The target is a putative amidophosphoribosyltransferase from Endozoicomonas.

Target sequence: MTASLAEVLRQHYHQEIWPEAIIPVPLHRKRLQQRGYNQALLLAKALNRQLKDKKMVLDKKMVKRIRATEAQQQLKASERLKNIRGAFVCRETGYRHVAIVDDVVTTGETVSELSRVLKKQGVKTIDVWCLVRTPAI

Starting minibinder: MLTAEEADELIRRAFRRLPPSVRARAPEVTMVVRVVLRPGGDYDLVVFVHAADGDSPPFNLPLALRRRRR

Computed backbone of the complex, before any changes:
């Protein structure tokens, strides 16, 4: 799986500049309930190992879901349920071109939300890398 | 600004434009969704789709669809 993705990415970026950093998408709540671990992080680690010659930084903490301590958020629990989908925060960095690894079918909501937070931090180019099963036709 | 609906539409269009022969041979595809962010809410959105058939020599059929907000 990851070896095939790394090979395609080598072809995709042939004679192009590679992203500066690889960032796994923070865990989707449904997937955490189902698996108990972050598949996007595992995929990002495997890709970083297979593509180590490209010297990208694996930055596990650049993007996080908006969370605070349970005590601080008790009064807003109902509001948080409405706002939890797609809410991200991004750490200040100097990256201008980043790769986001998403192990699920990327949605427009994810792309839109990441674009907003990353633009504020000076990122100019975002590449979302994902494997997608083709629909039966 | 790039909306969720605009991104979803382009992603779906990219899948619909895959040739039938590619879809028959490649049950999984690699997708790169590239957003180039510009001042004032402008952007370029490009969806690249690459097909690889794990048991055959790799083939790469890049399909790039672009949307630009002026």
């Amino acid at each position: 799986m990851t070896a095939s993705l790394a090979e395609v990415l080598r072809q995709h970026y042939h004679q192009e500049i590679w992203p500066e950093a690889i960032i796994p998408v923070p865990l989707h709540r449904k997937r955490l309930q189902q698996r108990g671990y972050n598949q996007a992080l595992l995929l990002a680690k495997a890709l970083n190992r297979q593509l180590k010659d490209k010297k990208m930084v694996l930055d596990k903490k650049m993007v996080k879901r908006i969370r605070a301590t349970e005590a601080q958020q008790q009064l807003k629990a109902s509001e948080r349920l409405k706002n939890i989908r797609g809410a991200f925060v991004c750490r200040e960095t100097g990256y201008r071109h980043v790769a986001i690894v998403d192990d699920v079918v990327t949605t427009g909501e994810t792309v839109s939300e990441l674009s907003r937070v990353l633009k504020k931090q000076g990122v100019k180019t975002i590449d979302v890398w994902c494997l997608v099963r083709t629909p039966a036709i | 600004m790039l909306t969720a609906e605009e991104a979803d539409e382009l992603i779906r269009r990219a899948f619909r434009r895959l040739p039938p022969s590619v879809r028959a041979r490649a049950p999984e595809v690699t997708m790169v969704v590239r957003v180039v962010l510009r001042p004032g809410g402008d952007y370029d959105l490009v969806v690249f789709v690459h097909a690889a058939d794990g048991d055959s020599p790799p083939f790469n059929l890049p399909l790039a669809l672009r949307r630009r907000r002026r």

All structures and effects on binding described here are a model's predictions, not measurements.

## Step 1: Loop and first strand

A26->Y/V32->I is predicted to strengthen binding. Y26 keeps alanine's backbone hydrogen bond to target T134, and I32 lies against target H12, D127 and W129, as valine did. Binder R23 newly reaches target T134, but the contacts do not show which mutation matters. This design becomes the template.

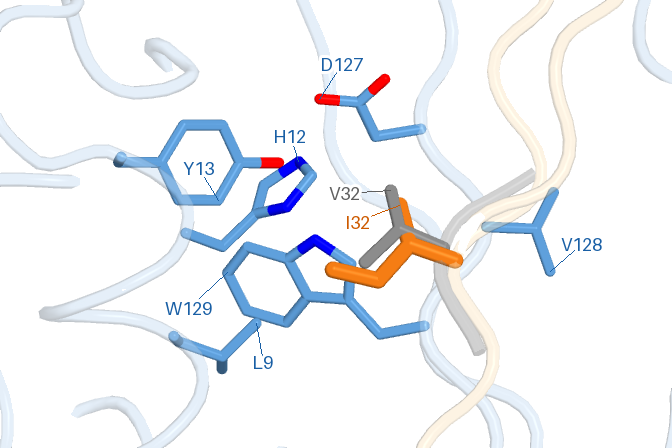
V32->I near target H12, D127 and W129, with the old side chain gray, the new one orange and target residues blue. Throughout, dashed lines are the polar contacts of just the one model drawn; only those that persist from model to model count as bonds in the text.

## Step 2: Positions 15 and 28

F15->W/E28->M leaves predicted binding about the same. In the first helix, W15 adds target P135 to its contact with V132. On the first strand, M28 trades a salt bridge with target R133 for contact along L131, V132 and R133. Binder R23 loses target T134, and the template stays.

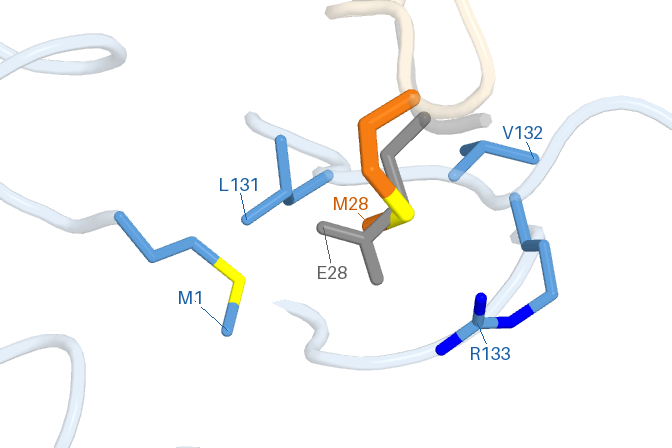
E28->M beside target L131, V132 and R133.

## Step 3: Isoleucines on the first strand

M31->I/V35->I is predicted to impair binding severely. Both residues keep their backbone hydrogen bonds to target strands. The side chain at 31 moves from target C130 to V132, while I35 adds contact with target V111 and I126. The extra bulk at 35 may crowd the paired strands, though neither mutation is tested alone.

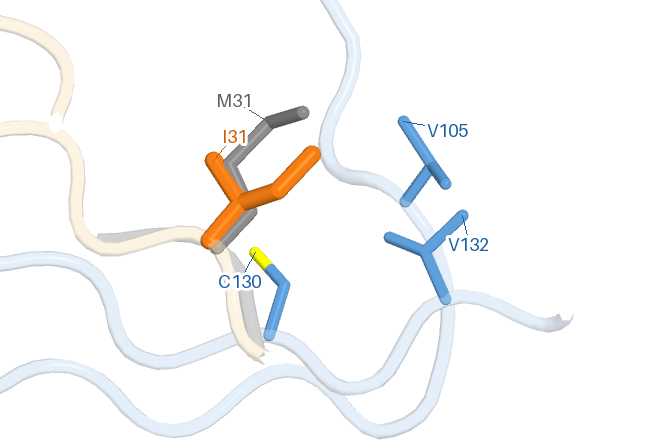
M31->I with target V105, C130 and V132.

## Step 4: Aromatics on the first strand

With V29->W/V35->Y, the design is far less likely to bind, by the model. W29 hydrogen-bonds to target T134, which valine rested against, and Y35 presses on target V111 and V128. The pose shifts, and binder A4 and A7 lose contact with target G108, A7 also with V111. The rings plausibly need more room than the interface offers.

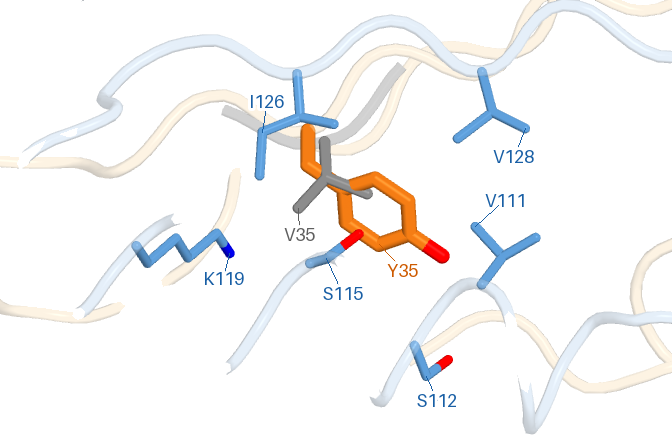
V35->Y among target V111, I126 and V128.

## Step 5: Positions 21, 28 and 31

S21->I/E28->W/M31->F has a roughly neutral predicted effect and is not kept. Position 21 stays off the interface, and W28 exchanges the salt bridge for a broad contact with target M1 and L131 through R133. F31 moves from target C130 to V132, as I31 did, so that switch alone probably does not explain step 3.

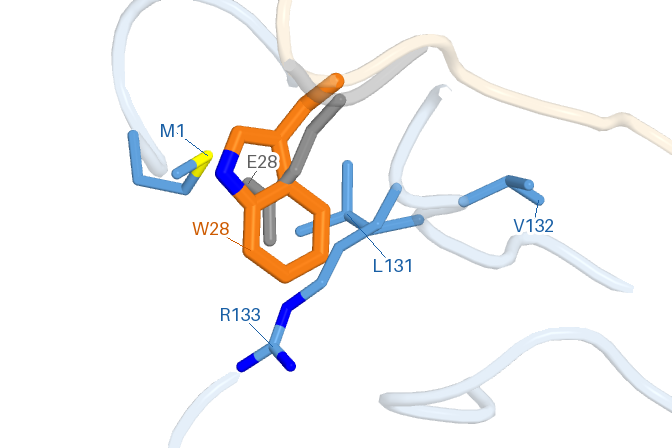
E28->W with target M1, L131, V132 and R133.

## Step 6: Positions 8, 31 and 36

D8->R/M31->R/V36->A is expected to give a much weaker binder, and the model cannot place it reliably. In the template, D8 hydrogen-bonds to the backbone of target G108, M31 rests on target C130, and V36 is peripheral. Arginine could disrupt the first interaction or bury a charge at the second.

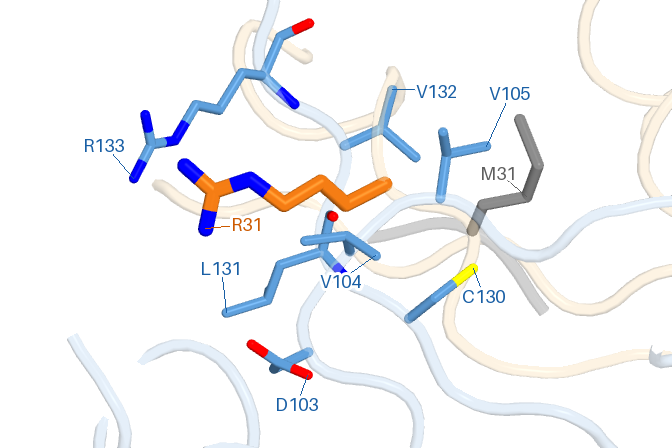
M31->R near target V105, C130 and V132, with the variant laid onto the earlier design's pose.

## Step 7: First helix and first strand

For A4->N/V33->L, the predicted effect is strongly negative. N4 gains hydrogen bonds to the backbone of target G108 and E109, where alanine simply nestled. L33 keeps its backbone pairing with target V128, but its side chain leaves V111 for V128. Leucine lacks valine's strand-favoring beta branch and may fit poorly, although asparagine could share the blame.

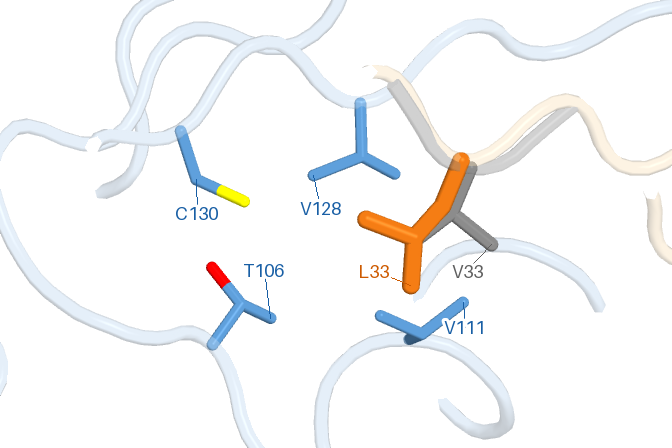
V33->L with target V111, V128 and C130.

## Step 8: Acidic side chains

E28->D/F48->E is predicted to weaken binding. D28 retains the salt bridge with target R133. On the second strand, E48 replaces a ring's contact with target H12 by a hydrogen bond, and binder H50 loses its own bond to that histidine. Since position 28 tolerates larger changes, the missing ring is the likelier cause.

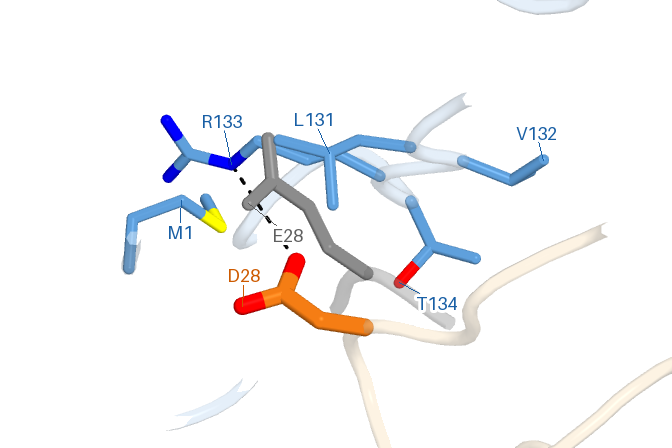
E28->D beside target R133.

## Step 9: Positions 34 and 38

R34->Q/R38->E makes little difference to predicted binding, so the template stands. Q34 gives up salt bridges with target E16 and D127, but hydrogen-bonds to D127 and still lies along T125. E38 keeps a backbone hydrogen bond to target K119 and adds a salt bridge with K124, which might offset the loss.

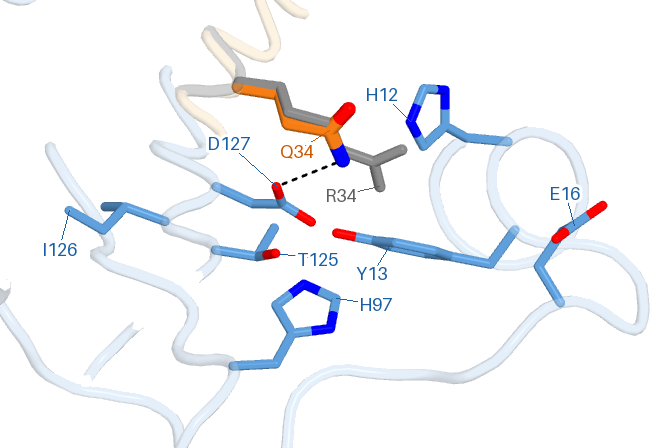
R34->Q with target E16, T125 and D127.

## Step 10: Positions 3 and 34

The T3->E/R34->Q design is about as likely to bind as the template, by the model, and is set aside. Loop residue T3 only grazes target S112, and E3 finds no lasting partner. Q34 again hydrogen-bonds to target D127, now without help from E38, suggesting that arginine's charge is dispensable.

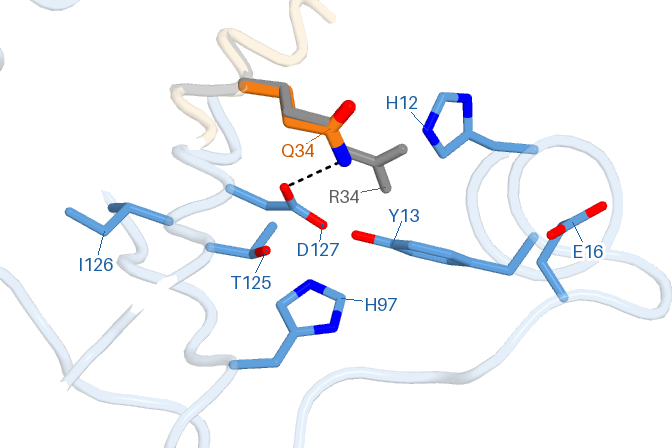
R34->Q near target H12, E16 and D127.

## Step 11: Both strands

R34->Y/L37->Q/H50->Y is predicted to weaken binding greatly, leaving no dependable model of the complex. The mutations remove R34's salt bridges, L37's nonpolar contact with target K119, and the histidine that lies against target V8 and hydrogen-bonds to H12. Their separate costs are unknown.

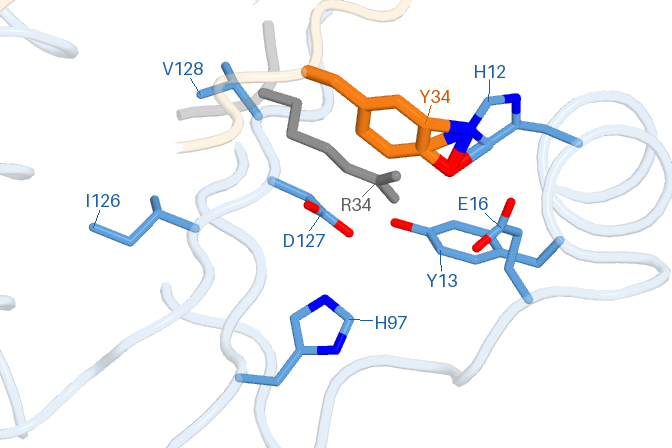
R34->Y with target H12, E16 and D127.

## Step 12: Positions 21 and 37

S21->T/L37->D yields what is expected to be a weaker binder. Position 21 still makes no lasting contact. D37 forms a salt bridge with target K119 but loses leucine's contact along that side chain and the backbone pairing with target K124. An exposed ion pair seems a poor substitute for anchoring the strand's end.

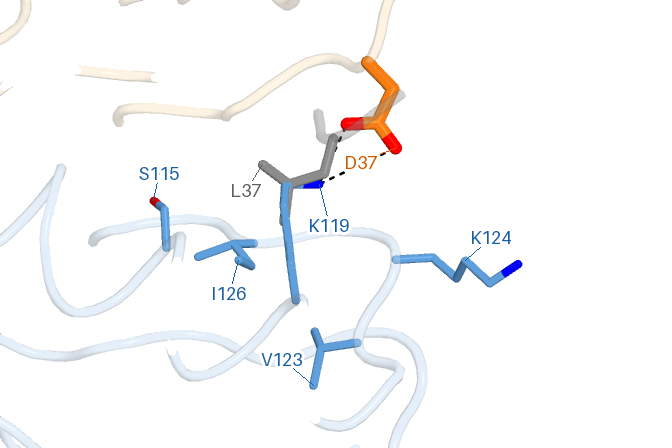
L37->D near target K119 and K124.

## Step 13: The second strand

With G41->Q/F48->Y, predicted binding is essentially unchanged, and the template is retained. Q41, like glycine, only brushes target K119. Y48 preserves the contact with target H12, consistent with a preference for an aromatic ring there.

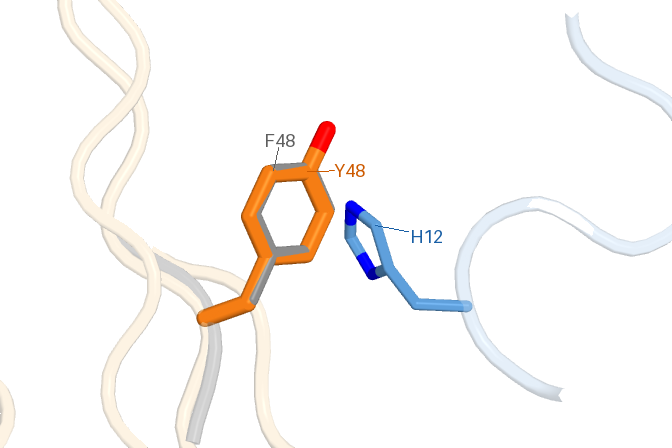
F48->Y beside target H12.

## Step 14: Positions 7 and 29

The predicted effect of A7->N/V29->Y is sharply negative, and no binding mode emerges with confidence. In the template, A7 sits close against target G108 and V111, while V29 pairs with target V132 and touches T134. Both sites may be too tight for larger residues, echoing W29 in step 4.

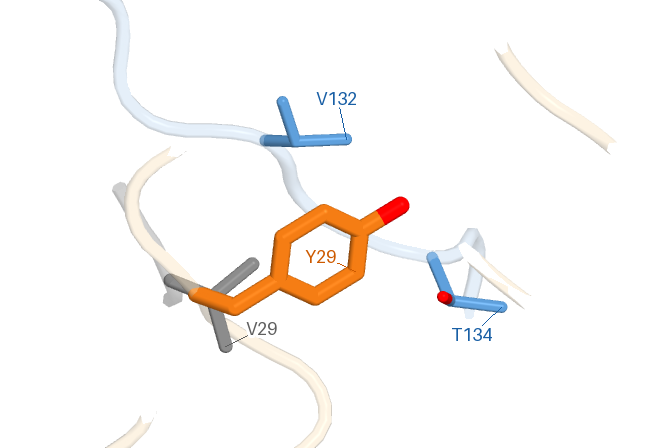
V29->Y with target V132 and T134.

## Step 15: Positions 33, 52 and 62

V33->I/A52->L/P62->A is predicted to improve binding. I33 stays beta-branched and, unlike L33, keeps contact with target V111 as well as the pairing with V128. In a loop where alanine only skimmed the target, L52 lies against target A3 and V8 and makes a backbone hydrogen bond with A3. Binder D53 now reaches target M1, while position 62 stays off the interface. The new loop contacts plausibly contribute, and all three mutations enter the template.

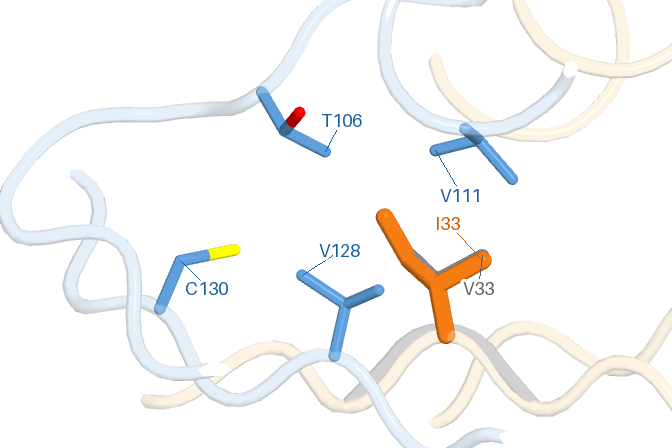
V33->I with target V111, V128 and C130.

## Step 16: Positions 8, 15 and 28

D8->E/F15->Y/E28->H is predicted neither to strengthen nor to weaken binding appreciably, and is not adopted. E8 preserves the hydrogen bond to target G108. Y15 keeps target V132 but loses V105 and I137. H28 contacts target V132 and R133, whereas E28 in the current template touches L131.

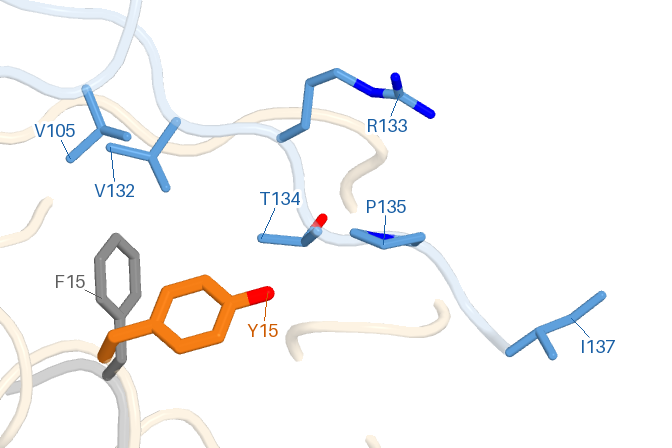
F15->Y among target V105, V132 and I137.

## Step 17: Positions 3, 48 and 52

T3->I/F48->N/L52->G makes the design less likely to bind, by the model. I3 gains contact with target S112, and N48 still touches target H12, though without a ring. G52 loses the hold on target A3 and V8, and binder L2 and A7 also lose target contacts. The result fits a role for leucine at 52, a ring at 48, or both.

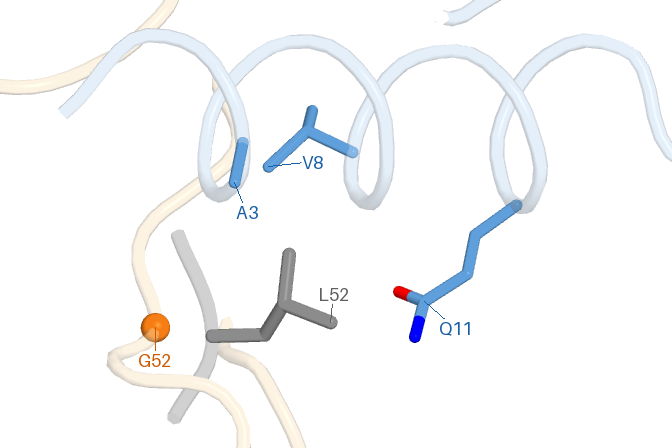
L52->G near target A3, V8 and Q11.

## Step 18: Neighbors on the first strand

R34->I/V35->Y is predicted to impair binding heavily, and the model finds no convincing placement. Isoleucine cannot reproduce the polar bond to target D127 that arginine and glutamine make. Tyrosine again adds bulk where valine pairs with target I126, and either change could be responsible.

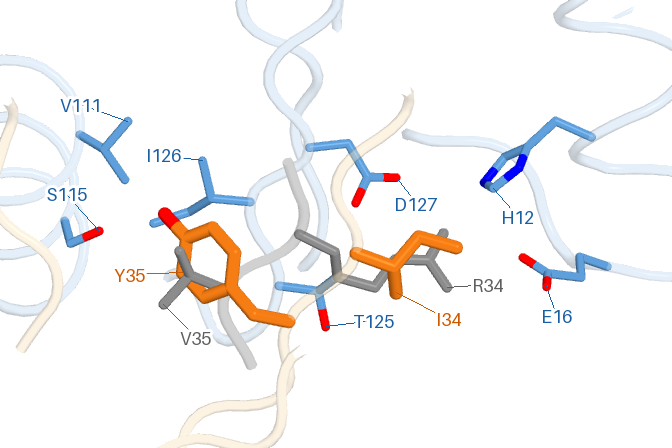
R34->I/V35->Y near target E16, V111, I126 and D127, with the variant laid onto the earlier design's pose.

## What the target wants

The best design comes from step 15 and carries A26->Y/V32->I/V33->I/A52->L/P62->A. It is predicted to bind far more strongly than the starting design, with a confidently modelled interface.

Final sequence: MLTAEEADELIRRAFRRLPPSVRARYPEVTMIIRVVLRPGGDYDLVVFVHALDGDSPPFNLALALRRRRR

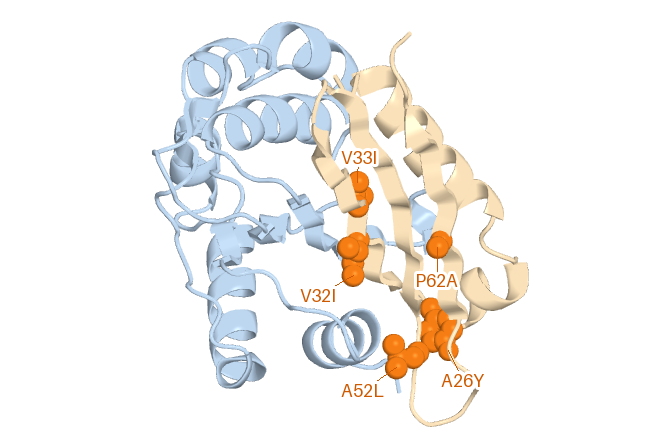
The final complex, with the target pale blue, the binder pale orange and side chains that differ from the start as orange spheres.

The predictions favor a binder strand whose residues 29, 31, 33, 35 and 37 pair by their backbones with target V132, C130, V128, I126 and K124. The preferred side chains are valine at 29 and 35, methionine or phenylalanine at 31, isoleucine at 32 and 33, and leucine at 37. Position 34 suits arginine or glutamine facing target D127, while 28 is permissive.

Around this strand, the model favors alanines at 4 and 7 and an acid at 8 near target G108, and an aromatic at 15 against target V132. It also favors a ring at 48 and histidine at 50 beside target H12, with leucine at 52 against target A3 and V8.

Because the mutations come in groups, individual preferences remain inferences. The predictions argue against enlarging 4, 7, 29 or 35, placing leucine at 33, putting a charge at 31 or 37, or giving up the ring at 48 for a polar side chain.